Engineer: The target is a winged helix-turn-helix transcriptional regulator from Rhodocyclales, possibly just one domain of it: MDKTFFALSHPTRRALLERLAGGDLTIGEAADGLGDSPSQITKHVRILESAGLVARRREGRTHRLRFNAGPIDEALGWLGRQRAFWDGRLDALADYLDGQDRRDG

The starting binder is a nanobody: QVQLVESGGGLVQPGGSLRLSCVASGFTSKFSITNWFRQAPGKEREFVAGVIRSNGATYYADSVKGRFTVSRDDAKNTVYLQMNSLKPEDTGVYYCKRYEILRNESLWGQGTQVTVSS

The predicted pose of the binder on its target:
């Protein structure tokens, strides 16, 4: 859960996921027009993979990314139970969880 | 841009029923929560009920459990609040709010008046 909220706290990572929700893409296709450097995109993709939100498949010299919605569904379930944190600030929620003992129950 | 419009409010007698609608226009995703809130005159806005679109899970404030039901029609981009056994305490302006997790963005409707009185 903590990795999911951290992954979702950055606007570039949310944009990547929104594009991938429409279907599998290469890294270049998913990142097109986002403005981040290639090294920043690589770091973001690794964070998304670590959270289980993205899986990659090798196609020759390229890699295609697939969105895995399972951690999103789990995060939405948790948010539905957490009235105090529903105000649409994932970055604030991620900071709160990271800053205080990380008590997930 | 997504807009939310509530409807279905009105004047009703105690014990009566109303069904509110929250219609979203524009692009939406299944990775969202839609909540109903209400605000009585002179009081703070309070949570009433909510639904998670992706799995259909619903949540209710204790004061409305057993009387109110949230449902949805995804084809119409609509979330409903069925309000049964209405009490004068349920009087207020009812708002829907949608949170889109992949955009980290919340949107509010303008509200619909519900009045429960003799």
């Amino acid at each position: 859960m903590d990795k999911t909220f951290f992954a979702l706290s950055h606007p570039t990572r949310r944009a990547l996921l929104e594009r991938l929700a429409g279907g599998d893409l290469t890294i270049g296709e998913a990142a097109d027009g986002l403005g981040d450097s290639p090294s920043q995109i690589t770091k973001h993709v690794r964070i998304l993979e670590s959270a289980g939100l993205v899986a990659r498949r090798r196609e020759g010299r390229t890699h295609r990314l697939r969105f895995n919605a399972g951690p999103i569904d789990e995060a939405l379930g948790w948010l539905g139970r957490q009235r105090a944190f529903w105000d649409g600030r994932l970055d604030a929620l991620a900071d709160y969880l990271d800053g205080q003992d990380r008590r997930d129950g | 841009q997504v807009q939310l419009v509530e409807s279905g409010g009105g004047l009703v007698q105690p014990g009566g029923s109303l069904r509110l609608s929250c219609v979203a226009s524009g692009f939406t995703s299944k990775f969202s929560i839609t909540n109903w809130f209400r605000q009585a005159p002179g009081k703070e806005r309070e949570f009433v009920a909510g639904v998670i679109r992706s799995n259909g899970a619903t949540y209710y404030a204790d004061s409305v459990k057993g009387r109110f039901t949230v449902s949805r029609d995804d084809a119409k981009n609509t979330v409903y609040l069925q309000m049964n056994s209405l009490k004068p305490e349920d009087t207020g302006v009812y708002y829907c709010k949608r949170y889109e997790i992949l955009r980290n963005e919340s949107l509010w409707g303008q509200g619909t008046q519900v009045t429960v009185s003799s």

Where does it sit?

Analyst: On a mostly helical surface. With each chain numbered sequentially, not by an antibody scheme, the binder's CDR3 meets target L8, R14, L17, E18, L76 and L79. CDR1 covers F67, A69, I72 and L76, CDR2 reaches D73, L76 and R81, and framework F47 rests against W86. All structures and outcomes here are model predictions, untested by experiment.

Engineer: What does Y99->K + I101->V in CDR3 do?

Analyst: Predicted affinity falls sharply. The nanobody adopts a different pose: binder 99 leaves target L79 for G22, and binder 101 gives up L8 and L76, only grazing A21. A charged side chain and a shorter one probably suit those leucines poorly.

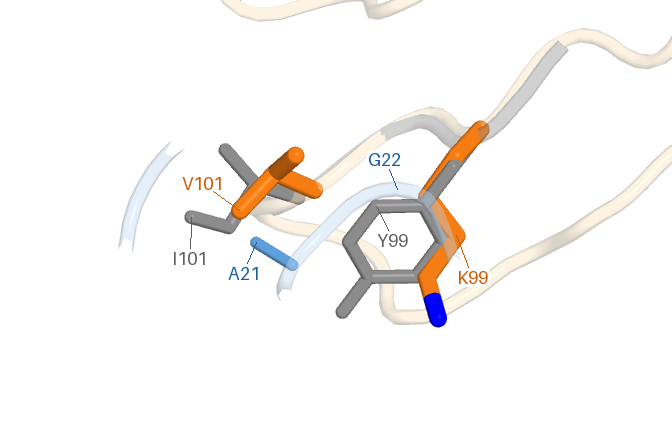
Y99->K + I101->V by target A21 and G22, overlaid on the new pose, with old side chains gray, new ones orange and target residues blue. The close-ups each come from a single predicted structure, whose polar contacts are dashed; only those that persist from model to model count as bonds in the text.

Engineer: Back on the starting design, what about S32->T in CDR1 + I52->G in CDR2?

Analyst: It is much less likely to bind, by the model, and has no reliable pose. Binder S32 only brushes target L76, while I52 packs against it. Glycine removes that side chain altogether, a plausible cause, though the mutations aren't separated.

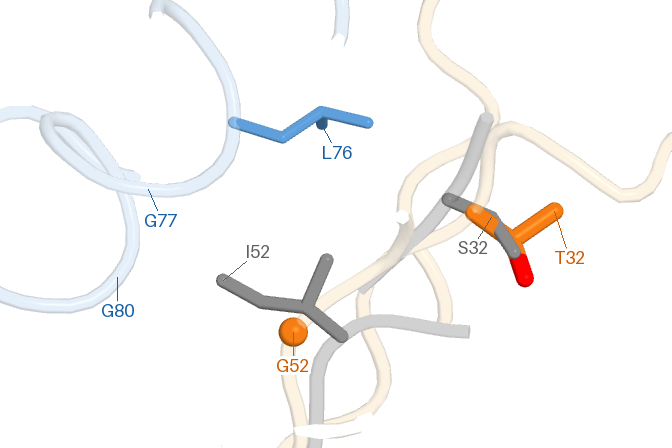
S32->T + I52->G, overlaid on the earlier pose near target L76, G77 and G80.

Engineer: And Y59->D in CDR2 + R103->K in CDR3?

Analyst: The calculation strongly disfavors it. Binder K103 preserves the salt bridge to target E18, but the pose shifts, and position 59 trades R81 for W86 and a salt bridge with R83. Despite other new contacts, binder I33 and I101 both lose L76, which may outweigh the added charge pairing.

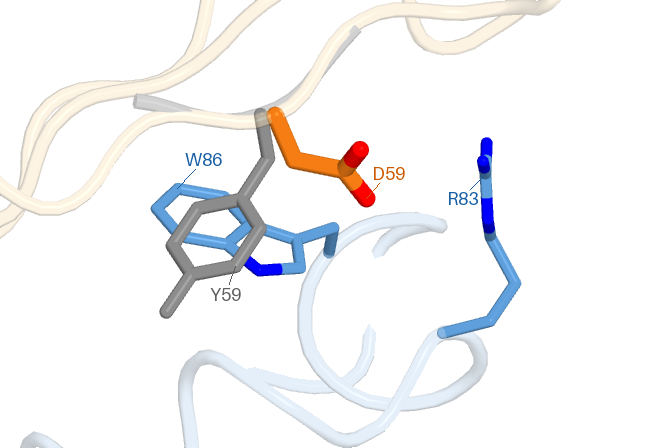
Y59->D with target R83 and W86, overlaid on the new pose.

Engineer: How does Y59->W + L102->F, in CDR2 and CDR3, fare?

Analyst: Predicted affinity rises, and this becomes the working design. Binder F102 keeps the leucine's contacts with target L17 and E18 and adds L8, F67 and I72, as though the ring fills a hydrophobic pocket more completely. W59 moves from R81 to lie against G80 and W86, hydrogen bonding to the G80 backbone. Either mutation, or both, could be responsible.

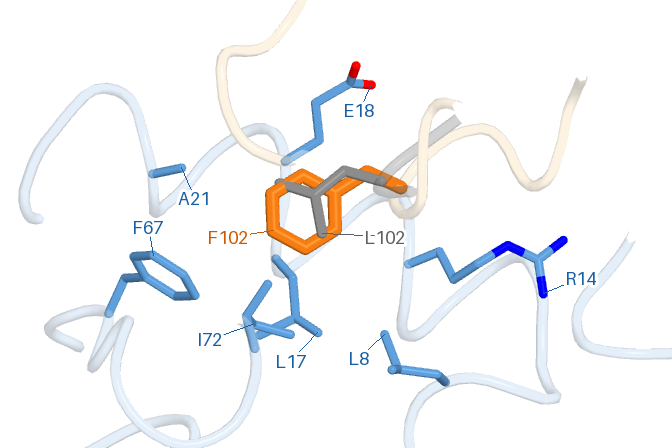
L102->F among target L8, L17, E18, F67 and I72.

Engineer: From there, S32->V + F102->L?

Analyst: This design is far less likely to bind, by the model, which cannot place it confidently. Reverting binder 102 removes the ring that reaches target L8, F67 and I72. Yet leucine supports a pose in the starting design, so the branched valine near L76 may contribute.

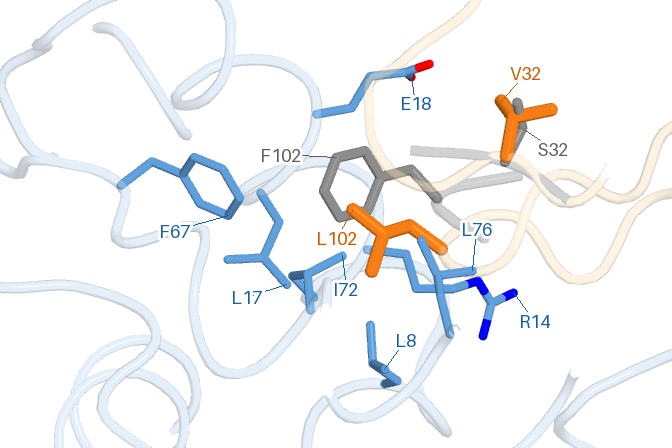
S32->V + F102->L, overlaid on the earlier pose near target L8, F67, I72 and L76.

Engineer: What about F27->S in CDR1 + F102->Y?

Analyst: It is heavily disfavored by the calculation, with no dependable pose. Tyrosine could push a hydroxyl into the nonpolar pocket around target L8, F67 and I72. Binder F27 has only a glancing contact with E18, but an aromatic there often supports CDR1, so losing it could also matter.

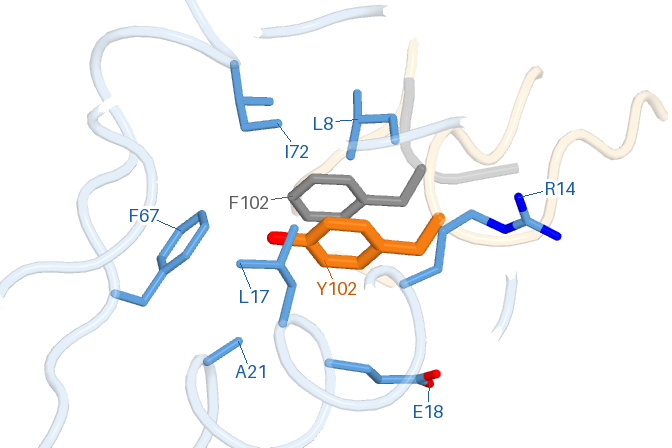
F102->Y near target L8, L17, F67 and I72.

Engineer: Suppose we take I33->V in CDR1 + W59->Y?

Analyst: Predicted affinity drops steeply. In the working design, binder I33 spans target L76, L79 and F85, whereas valine, one carbon shorter, reaches only L76. Y59 lies against G77 and R81, without tryptophan's G80 hydrogen bond or W86 contact. Both mutations appear to thin the packing.

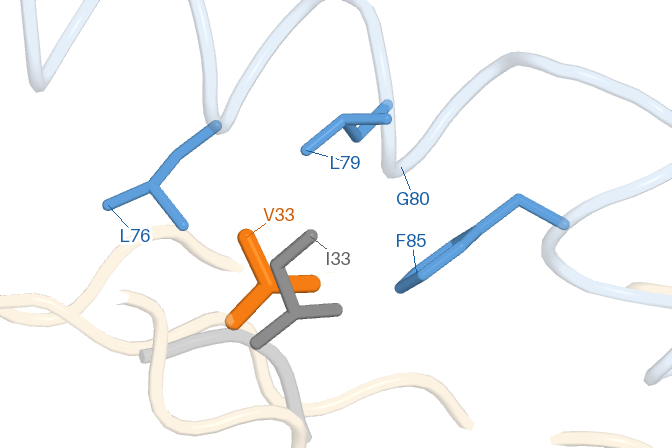
I33->V beside target L76, L79 and F85.

Engineer: And N35->Y in CDR1 + I52->T?

Analyst: By the model, binding is much less likely, and no convincing pose emerges. Binder N35 only skims target F85, so little direct contact is at stake there. Threonine makes position 52 smaller and more polar beside L76, which may be costly, but the tyrosine could also fit badly.

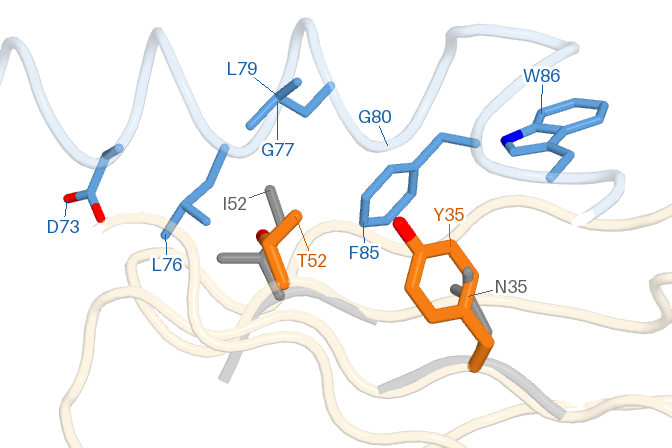
N35->Y + I52->T, overlaid on the earlier pose near target L76, G80, F85 and W86.

Engineer: What happens with S32->R + N104->Q, in CDR1 and CDR3?

Analyst: The calculation disfavors it by a wide margin and leaves the pose uncertain. Binder N104 nestles against target R14, A92 and L93 and hydrogen bonds to the L93 backbone. Glutamine's extra carbon could misplace that amide, while arginine brings a charge near hydrophobic L76.

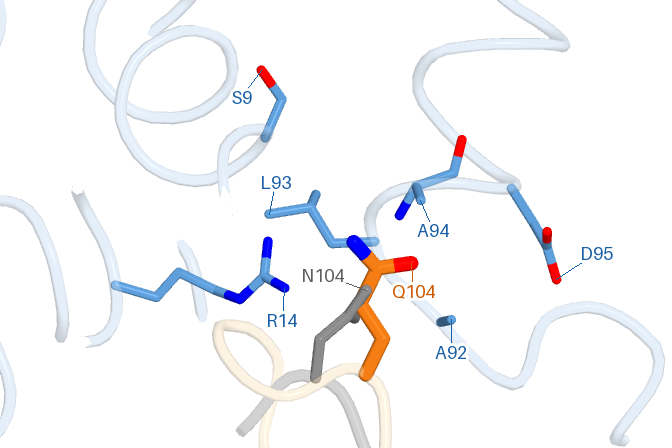
N104->Q, overlaid on the earlier pose near target R14, A92 and L93.

Engineer: How about S32->F + N35->W, both in CDR1?

Analyst: It is more likely to bind, by the model, and takes over as the working design. Where asparagine only skimmed target F85, binder W35 packs against G80, F85 and W86 and hydrogen bonds to the G80 backbone. Glycine's lack of a side chain plausibly leaves room for the indole. F32, like serine, only brushes L76, so its contacts don't reveal its role.

Around them, binder W59 gives up its G80 hydrogen bond and W86 contact but gains R81, and I33 loses F85. T28 gains a hydrogen bond to target E18, and K97 one to the W86 backbone.

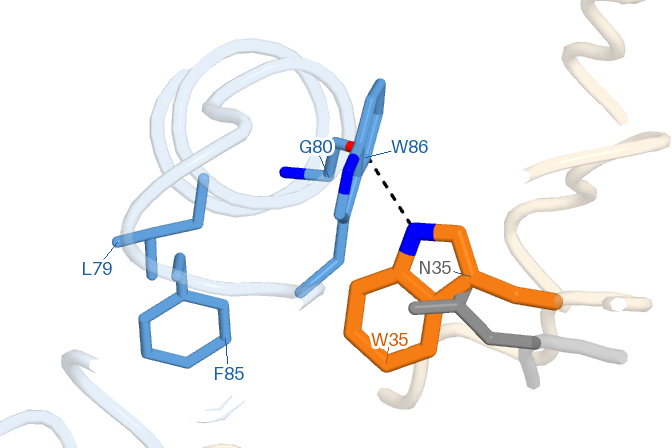
N35->W with target L79, G80, F85 and W86.

Engineer: On that design, what does S54->N + W59->L in CDR2 give?

Analyst: A large fall in predicted affinity, and no trustworthy pose. Binder S54 hydrogen bonds to target D73, and W59 lies across G80 and R81. Asparagine may not reproduce the short hydroxyl's geometry, and leucine lacks the broad, flat face.

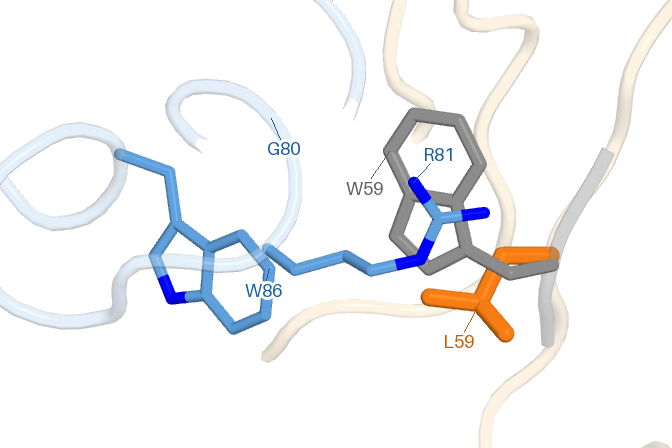
W59->L, overlaid on the earlier pose near target G80, R81 and W86.

Engineer: And F31->I + W35->M in CDR1?

Analyst: That pair is strongly disfavored by the calculation. Binder F31 covers target A21, F67, A69, I72 and L76, but isoleucine retains only A21 and F67. M35 hardly reaches G80, losing the hydrogen bond, F85 and W86. Despite new packing by binder I52 and Y99, T28 loses E18 and I33 loses L79. Hydrophobicity alone seems insufficient without the rings' size and shape.

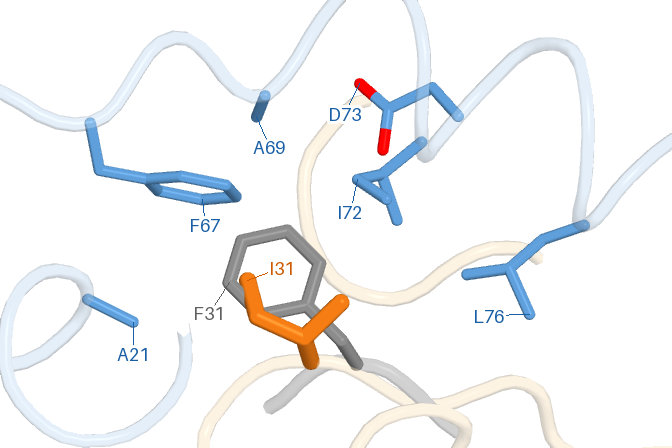
F31->I near target A21, F67, A69, I72 and L76.

Engineer: What about S54->V + W59->E?

Analyst: Predicted affinity falls a long way. Binder V54 has no hydroxyl to offer target D73, and E59 leaves G80 and R81 for W86. The pose shifts, gaining contacts around F85, W86 and G88 while binder F31 loses L76 and I33 loses both L76 and L79. As in the Y59->D design, an acid at 59 accompanies a slide away from L76.

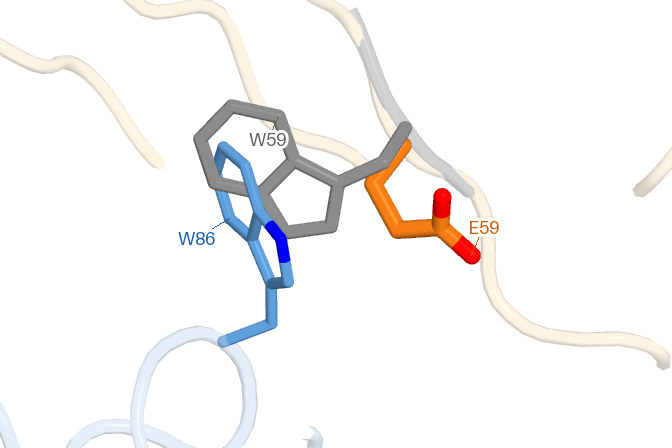
W59->E beside target W86, overlaid on the new pose.

Engineer: How does F32->L in CDR1 + S106->P in CDR3 come out?

Analyst: Far less likely to bind, by the model, with the pose unresolved. Contacts don't explain it: binder F32 is at the fringe of target L76, and S106 has no consistent partner. Proline's constrained backbone or the loss of the ring might alter a loop's shape.

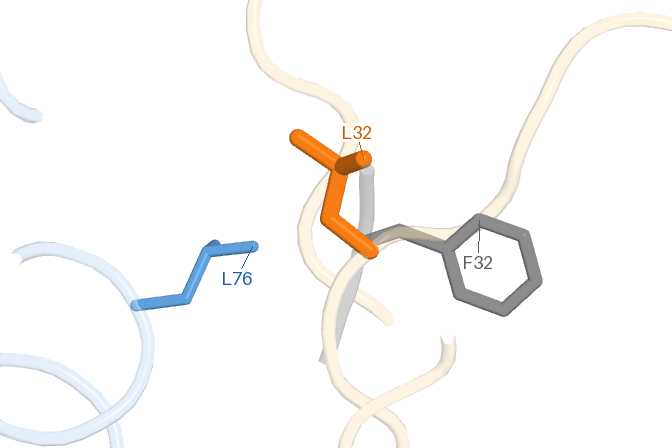
F32->L, overlaid on the earlier pose near target L76.

Engineer: And N55->K in CDR2 + N104->Y?

Analyst: The calculation weighs heavily against it and settles on no pose. Binder N55 rests against target D73, so lysine might seem a natural partner, but no benefit shows in this pair. Tyrosine replaces the small amide that bonds to the L93 backbone and may crowd R14 and A92.

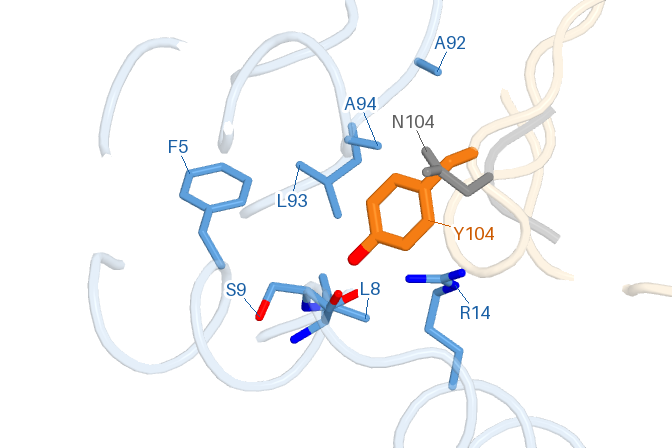
N104->Y, overlaid on the earlier pose near target R14, A92 and L93.

Engineer: What about Y99->I + S106->Q in CDR3?

Analyst: Predicted affinity is much lower, and the model cannot position the binder with confidence. Binder Y99 packs against target F85 in the working design, so isoleucine removes an aromatic pairing. S106 has no stable target contact, so any effect of glutamine may be indirect.

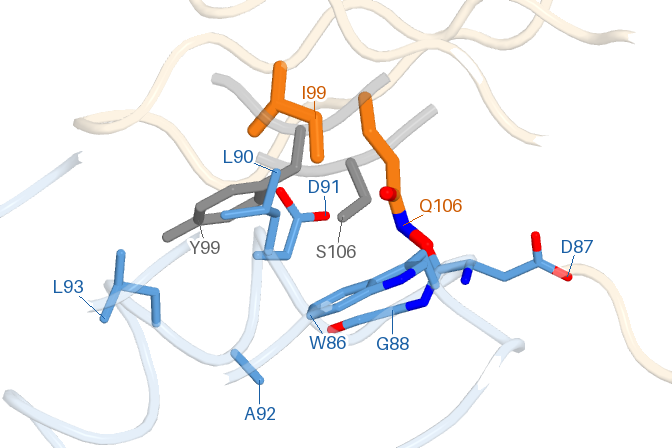
Y99->I + S106->Q near target W86, G88, A92 and L93.

Engineer: Which design is best overall, then?

Analyst: The one carrying S32->F + N35->W + Y59->W + L102->F. It is far more likely to bind than the start, by the model, and its predicted interface is confident: QVQLVESGGGLVQPGGSLRLSCVASGFTSKFFITWWFRQAPGKEREFVAGVIRSNGATWYADSVKGRFTVSRDDAKNTVYLQMNSLKPEDTGVYYCKRYEIFRNESLWGQGTQVTVSS

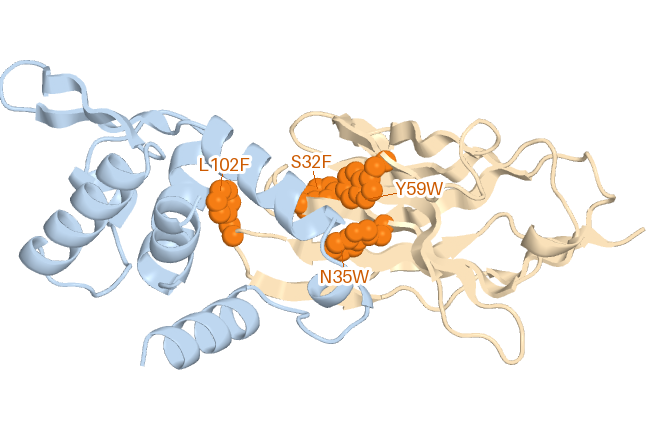
The whole final complex, with the target pale blue, the binder pale orange and side chains that differ from the start as orange spheres.

Engineer: What does this target want from a binder?

Analyst: The predictions favor large aromatics on its hydrophobic patches: binder F102 among target L8, L17, F67 and I72, F31 across A21, F67, A69, I72 and L76, and W35 and W59 around G80. Binder W35 and Y99 meet target F85, while W35 and framework F37 and F47 pack against W86. Isoleucines at binder 33, 52 and 101 keep target L76 covered. F32 belongs to the favored design, though its role is unclear.

They also favor keeping the polar partners: binder T28 and R103 for target E18, S54 for D73, N104 for the L93 backbone and K97 for the W86 backbone. Mutations all come in pairs, so single-position preferences remain inferences. With that caveat, the predictions argue against shrinking the isoleucines, swapping interface aromatics for aliphatic or charged residues, enlarging N104, or gaining a salt bridge at the cost of packing on target L76.